Changing an antibody Fv against an Acinetobacter Sel1 repeat protein

The starting design is an antibody Fv that sits on a mostly helical surface of a Sel1 repeat family protein from Acinetobacter, possibly represented here by a single domain.

Target: MDKQRVFFCGNYLIEKREKSQIKKNAKAGDVKSMLDLARYYYANKKIKKTIKYADLAALRQGSYTQYEVGIFYFQLEIHYKAVFWLTIAAKNGDLDAIEDIKSIYNINLNFSNNFKDAA

Starting design: VH: QVQLQQSGAELARPGASVKLSCKASGYTFTDYPMQWLKQRPGQGLEWIGAIDPDDGSTKFTQKFKDKATLTADKSSTTAYMQLSSLASEDSAVYYCARPSRFWLNYRYWGQGTTLTVSS VL: QAVVTQESALTTSPGETVTLTCRSSTGAITTSNYANWVQEKPDHLFTGLIGGTSRRSPGVPARFSGSLIGDKAALIITGAQTEDEAIYFCALLYNDVWVFGGGTKLTVL

Predicted structure:
Amino acid sequence: MDKQRVFFCGNYLIEKREKSQIKKNAKAGDVKSMLDLARYYYANKKIKKTIKYADLAALRQGSYTQYEVGIFYFQLEIHYKAVFWLTIAAKNGDLDAIEDIKSIYNINLNFSNNFKDAA
Amino acid sequence: QVQLQQSGAELARPGASVKLSCKASGYTFTDYPMQWLKQRPGQGLEWIGAIDPDDGSTKFTQKFKDKATLTADKSSTTAYMQLSSLASEDSAVYYCARPSRFWLNYRYWGQGTTLTVSS
Amino acid sequence: QAVVTQESALTTSPGETVTLTCRSSTGAITTSNYANWVQEKPDHLFTGLIGGTSRRSPGVPARFSGSLIGDKAALIITGAQTEDEAIYFCALLYNDVWVFGGGTKLTVL
């Protein structure tokens, strides 16, 4: 599989030997590496691995990453995962997630005077 | 949520230098390259370049390689563009922008900084 | 470097379908160019409509779609509305630099 040096502006083609190091970084908890792998595997039509690393990133980081992963699933038309992550992002305070889950899925999340469950 | 706040309007003489800023908030600054664009009055957008705030690496359109210098400050989550040897053709509105992660949508824009170069 | 070419102006009417095109001087546009469509409305209001050839940003109306047609990238507005009157920029990624087209002024009469 051909590899070009990944540069930040968009061509995420990763050489086989660099992939091993990026995987090690992801195992160590680096969220950027998880998101890079998700994008890499999607570009290579490996949907199961795409989902694996996108979900892992959203589990490890805050509401903005959860929102972005939710929108990624919306754009892939994987709606149950999009709704799942947008809901989590909204509960964690992401205002774009509240607005987008309403506009995309017609779901109104209500956080009236109840305490947040997870803080 | 994601916000890109640019510095205020600048007035400069030919031959001078100016440093424009773009403060980012609402996301992990070092996870996303910051891009810079130019728009002259009544004209289209020109892509100047981008900086990866994580390692400071940069890329430029050839036209701007010797005109613009990009830096980023992780602690203040602020990207900077210095324009040197100013001339009348540098009079324009300058934007910072941050594309989305997966599909590189140009979703997030600063409000623009107007630079006027006048003798 | 590469040149990205767009129609300078197009006119349509409310309810009509209009197609804006984007051409690369280097050959056929592919998914590796991550074709983007950016709308500019008065007072420098920029909206990123489409990225990655066809992926709508959240909140962008469904009447906007993007695709590859032949060698070109296309923005298709199905059922144009008067508020769609704007300038539309195409941007293409070439390795690690972006090139913007000159923009298409869309008039909706």

Numbering is sequential along each chain. Binder residues are marked VH or VL, and unmarked residues belong to the target.

CDR-H3 supplies much of the interface. VH Phe102 and VH Trp103 lie among Leu35, Arg39, Tyr42 and Phe72, while VH Arg98, VH Arg101 and VH Arg107 form salt bridges with Glu68, Asp36 and Asp100 respectively. CDR-H1 covers Tyr64, the CDR-H2 aspartates pair with Lys32, and CDR-L2 meets Gln75.

Structures and outcomes alike are computed: a model's assessment of the interface decides each result, and nothing is measured. Each step makes a change to the template, the best design so far.

1. Problem: In CDR-H1, VH Pro33 rests against Phe8. What does VH P33S do? Solution: Predicted affinity falls, so proline stays. The Fv adopts a different pose, with the serine only grazing Lys3 and Gln4. Proline's rigid, nonpolar ring may both shape the loop and give Phe8 a surface that a small hydroxyl group cannot.

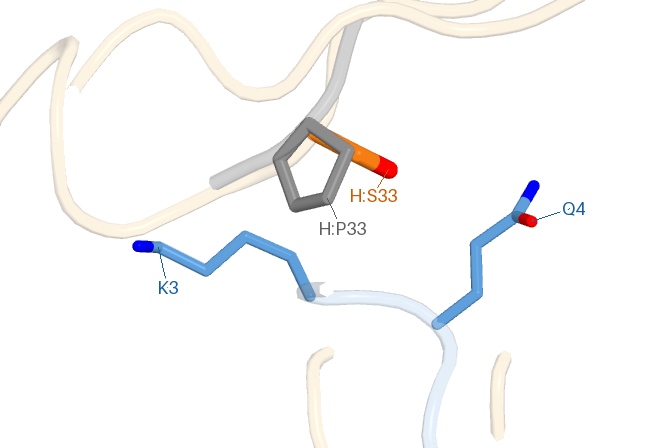
VH P33S near Lys3 and Gln4, with the old binder laid onto the new pose, the old side chain gray, the new one orange and target residues blue. Dashes in these pictures mark polar contacts in a single prediction; the text goes by what most predictions agree on, which may be fewer bonds.

2. Problem: VH Lys59 in CDR-H2 leans on Phe7. How does VH K59N fare? Solution: Predicted binding is about the same, and the template is unchanged. Asparagine makes only faint contact with Phe8, which suggests that neither lysine's length nor its charge matters much here.

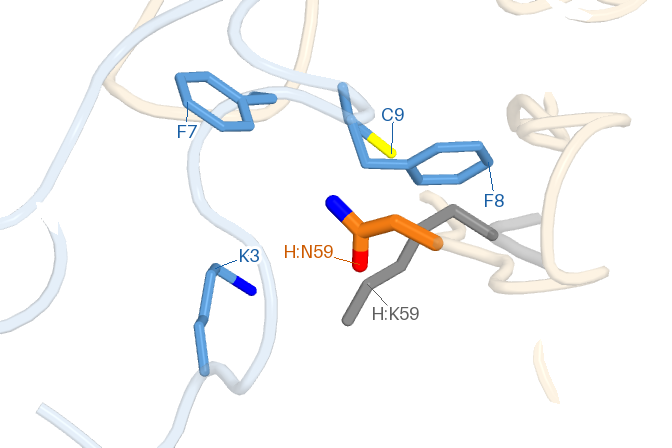
VH K59N with Lys3, Phe7, Phe8 and Cys9.

3. Problem: VL Arg55 in CDR-L2 lies against Gln75 and hydrogen-bonds to its backbone and to Tyr42. What follows from VL R55K? Solution: The variant is a better predicted binder and becomes the template. Lysine still lies against Gln75 but makes neither hydrogen bond in this model. The salt bridges from VH Asp52 to Lys32 and from VH Arg101 to Asp36 also disappear, as does the backbone hydrogen bond from VH Arg101 to Glu68. The contacts do not explain the gain.

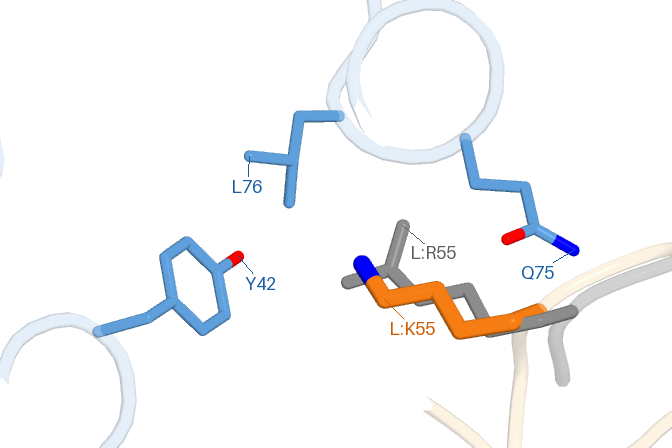
VL R55K beside Tyr42, Gln75 and Leu76.

4. Problem: VH Arg107 in CDR-H3 hydrogen-bonds to Tyr67 and pairs with Asp100. What happens with VH R107W? Solution: By the model, the design is far less likely to bind, and the change is dropped. The variant cannot be placed reliably on the target, so its contacts are unknown. A bulky, neutral indole cannot replace the salt bridge, which is a plausible cause.

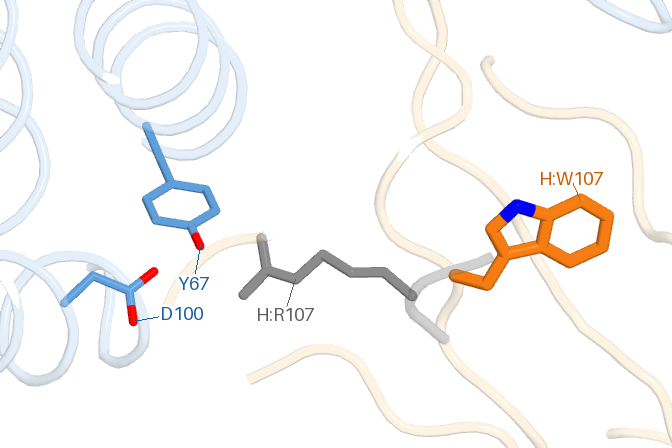
VH R107W, laid onto the earlier design's pose, with Tyr67 and Asp100.

5. Problem: VH Arg98 in CDR-H3 makes a hydrogen bond to Tyr64 and a salt bridge to Glu68. How does VH R98K compare? Solution: The modelled interface improves, and the change is carried forward. Lysine lacks the salt bridge but keeps the hydrogen bond and now nestles against Tyr64. Elsewhere, VH Asp31 bonds to Gln61, VH Gln1 meets Leu95, VH Arg101 switches its salt bridge from Glu68 to Asp36, and VH Leu104 leaves Cys9. The slimmer cation may fit better beside the tyrosine ring and let its neighbours settle.

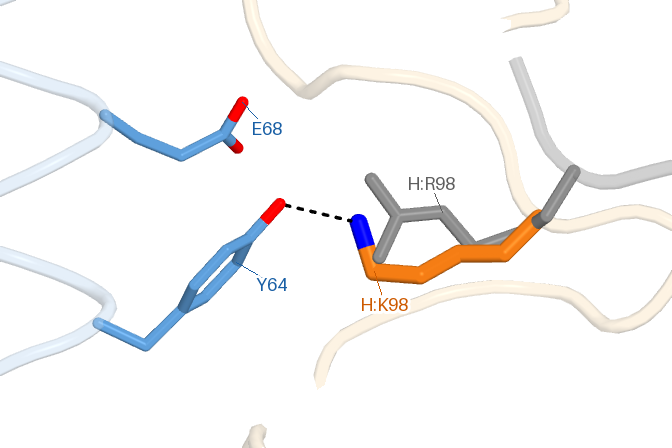
VH R98K with Tyr64 and Glu68.

6. Problem: VH Asp31 in CDR-H1 now hydrogen-bonds to Gln61. What comes of VH D31F? Solution: This variant is predicted to bind more weakly and is set aside. The ring touches Val31, Lys32, Leu35 and Gln61, and VH Phe102 gains contact with Arg39, but VH Gln1 leaves Leu95 and VL Pro58 leaves Asp100. The added packing apparently fails to repay the loss of a hydrogen bond and of a negative charge near Lys32.

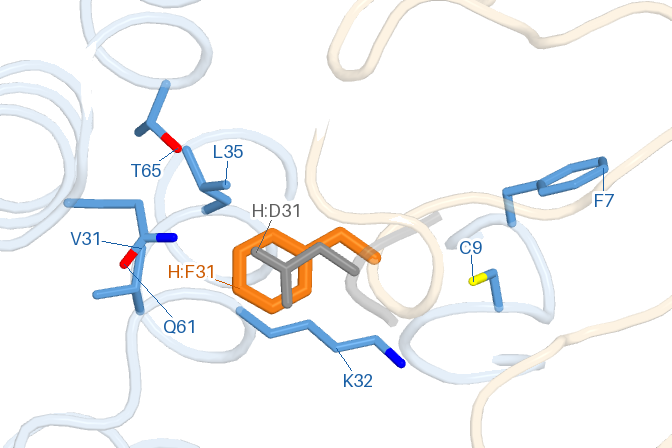
VH D31F among target residues including Val31, Lys32, Leu35 and Gln61.

7. Problem: VH Trp103 in CDR-H3 sits against Tyr42 and Phe72 and hydrogen-bonds to Gln75. What is the effect of VH W103F? Solution: Predicted affinity rises, making this the new template. Phenylalanine gives up the hydrogen bond, keeps both aromatic partners and also presses against Gln75 and Leu76. The smaller ring probably seats more snugly in this largely nonpolar patch.

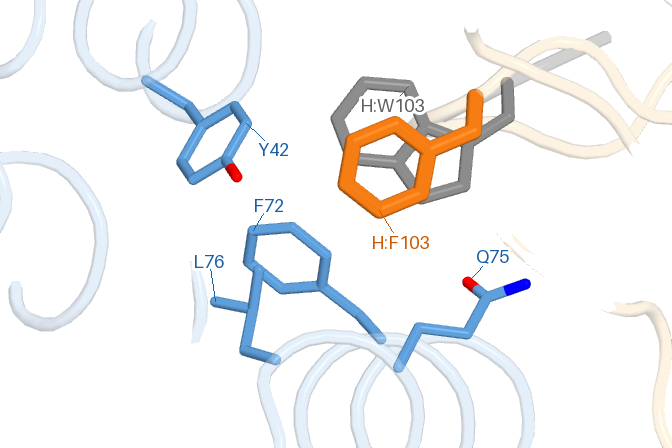
VH W103F with Tyr42, Phe72, Gln75 and Leu76.

8. Problem: VH Ser100 in CDR-H3 just brushes Glu68. Where does VH S100L lead? Solution: Predicted affinity holds roughly level, and serine is retained. Leucine only skims Tyr64, Glu68, Ile71 and Gln75. Shifts elsewhere may cancel out: VH Lys98 gains a salt bridge to Glu68, for example, while VH Tyr32 loses its hydrogen bond to that residue.

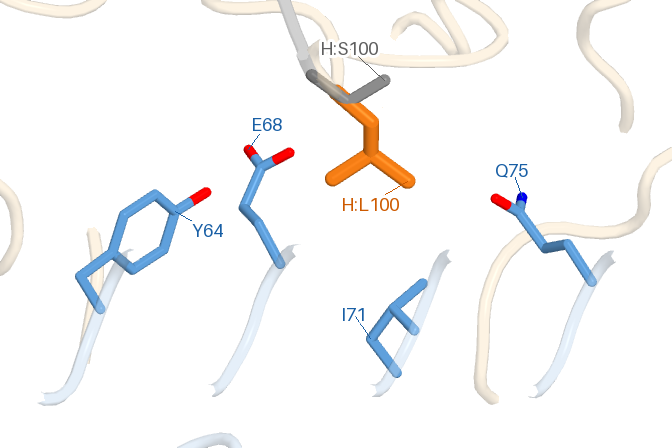
VH S100L near Tyr64, Glu68, Ile71 and Gln75.

9. Problem: VH Ser57 in CDR-H2 has a glancing contact with Phe8. What does VH S57A do? Solution: The model finds little difference, so the template stands. Alanine has no consistent contact with the target, and the hydroxyl it replaces seems to contribute little.

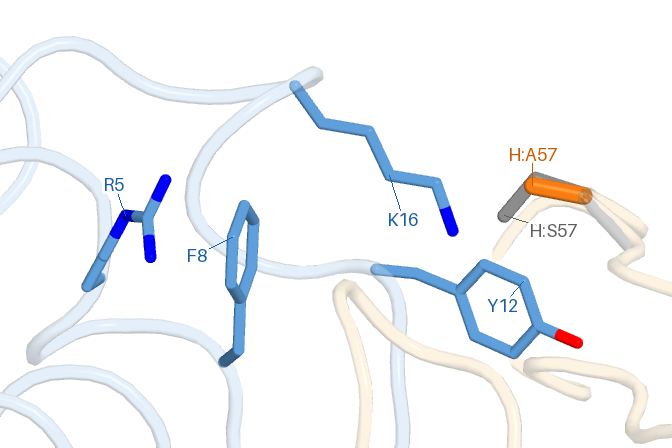
VH S57A with Arg5, Phe8, Tyr12 and Lys16.

10. Problem: VH Phe102 in CDR-H3 is now tucked against Leu35, Val69 and Phe72. How does VH F102V fare? Solution: It gives a poorer predicted binder and is not kept. Valine touches Leu35, Arg39 and Phe72 but misses Val69. New contacts elsewhere, including a hydrogen bond from VH Tyr108 to Asp96, do not compensate. A short, branched side chain likely matches this hydrophobic site less well than a flat phenyl ring.

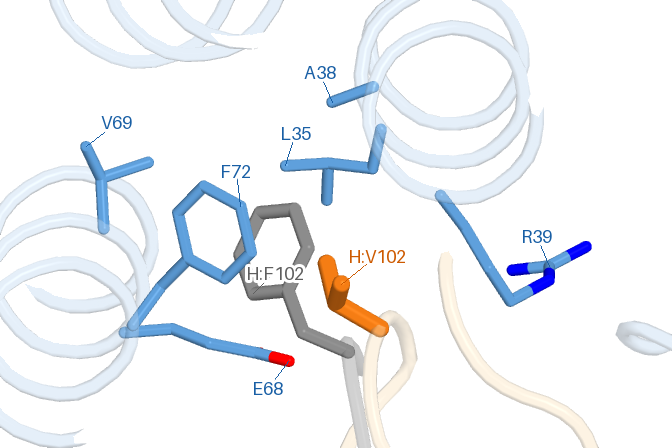
VH F102V with Leu35, Ala38, Arg39, Glu68, Val69 and Phe72.

11. Problem: VL Ser57 in CDR-L2 lightly touches Gln75. What happens with VL S57Y? Solution: The design is about as likely to bind as before, by the model, and serine stays. Tyrosine finds no lasting partner on the target, although some VH contacts come and go. The position appears to be peripheral.

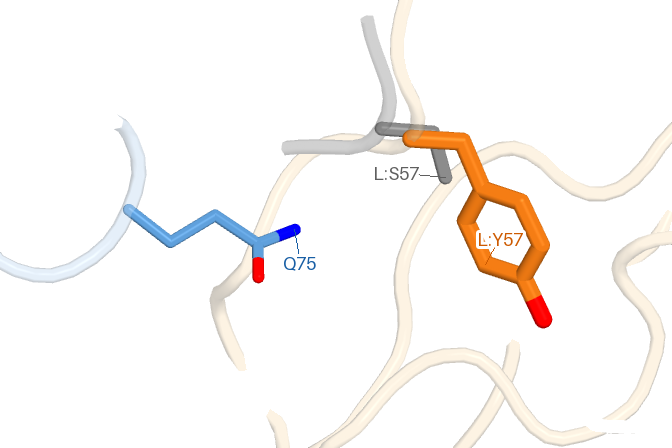
VL S57Y beside Gln75.

12. Problem: VH Phe102 still contacts Leu35, Val69 and Phe72. What follows from VH F102W? Solution: The modelled interface deteriorates sharply, and the template keeps phenylalanine. Tryptophan retains those partners, adds Ala38, Arg39 and Glu68, and hydrogen-bonds to the Glu68 backbone. However, VH Asp52 loses its salt bridge to Lys32, and VH Arg107 no longer rests against Tyr67. The indole may be too large to fit without disturbing the wider interface.

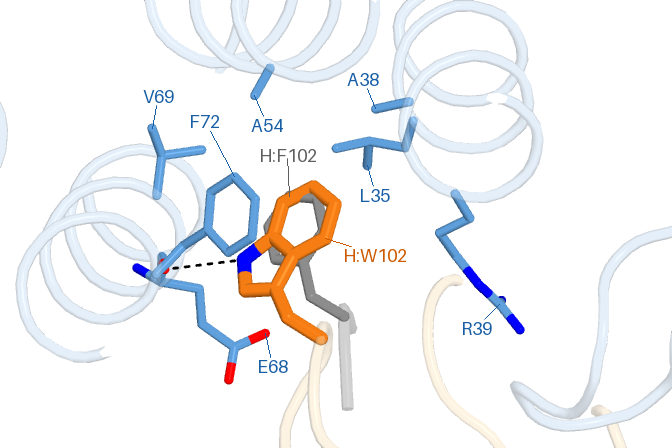
VH F102W among target residues including Leu35, Ala38, Arg39, Glu68, Val69 and Phe72.

13. Problem: VH Tyr27 in CDR-H1 lies against Tyr64. How does VH Y27L compare? Solution: Predicted binding hardly moves, and the change is not adopted. Leucine also contacts Tyr64, while VH Tyr32 shifts from Tyr64 and Glu68 to Cys9. A nonpolar surface seems sufficient at VH position 27, with or without a ring.

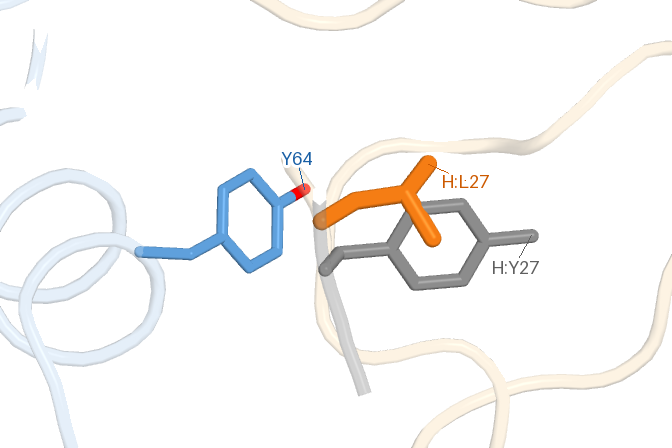
VH Y27L next to Tyr64.

14. Problem: With VH Phe102 set against Leu35, Val69 and Phe72, what is the effect of VH F102T? Solution: Predicted affinity falls, and the change is discarded. Threonine keeps only Phe72 of those partners and hydrogen-bonds to Gln75, while the salt bridge from VH Asp52 to Lys32 is among the losses elsewhere. Together with valine and tryptophan, this suggests a site suited to phenylalanine's particular size and shape.

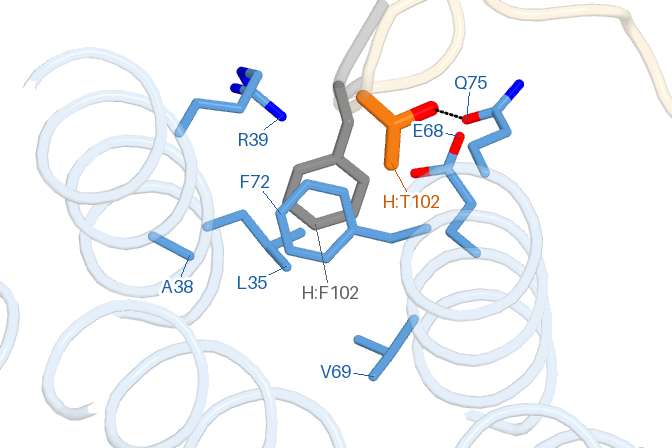
VH F102T among target residues including Leu35, Val69, Phe72 and Gln75.

The best design carries VL R55K + VH R98K + VH W103F. It is a far better predicted binder than the starting design, and its interface is modelled with confidence.

Final design: VH: QVQLQQSGAELARPGASVKLSCKASGYTFTDYPMQWLKQRPGQGLEWIGAIDPDDGSTKFTQKFKDKATLTADKSSTTAYMQLSSLASEDSAVYYCAKPSRFFLNYRYWGQGTTLTVSS VL: QAVVTQESALTTSPGETVTLTCRSSTGAITTSNYANWVQEKPDHLFTGLIGGTSKRSPGVPARFSGSLIGDKAALIITGAQTEDEAIYFCALLYNDVWVFGGGTKLTVL

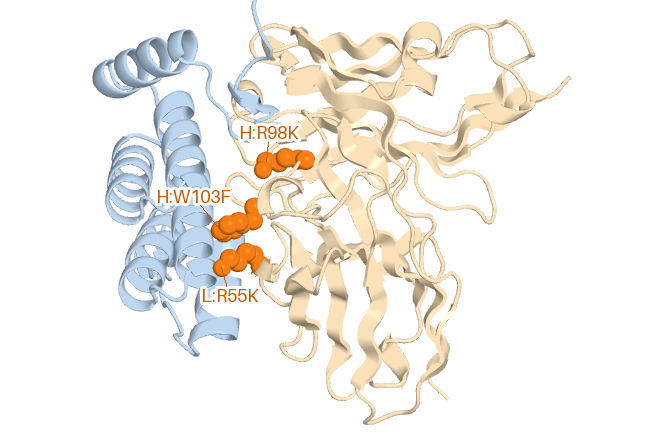
The final complex, with the target pale blue, the binder pale orange and the side chains of VL R55K + VH R98K + VH W103F as orange spheres.

Against this target, the predictions favor phenylalanine at both VH 102 and VH 103, the first against Leu35, Val69 and Phe72, the second against Tyr42, Phe72, Gln75 and Leu76. Charged pairs surround that core: VH Arg107 with Asp100, and, though not varied here, VH Arg101 with Asp36 and VH Asp52 and VH Asp54 with Lys32. The model prefers lysine to arginine at VH 98, beside Tyr64, and at VL 55, beside Gln75. It also favors keeping VH Pro33 against Phe8.

The changes tried at VH 27, 57, 59 and 100 and at VL 57 make little predicted difference. The predictions argue against swapping the charges at VH 31 or VH 107 for aromatic bulk, and against shrinking or enlarging VH Phe102, even when the replacement touches more of the target.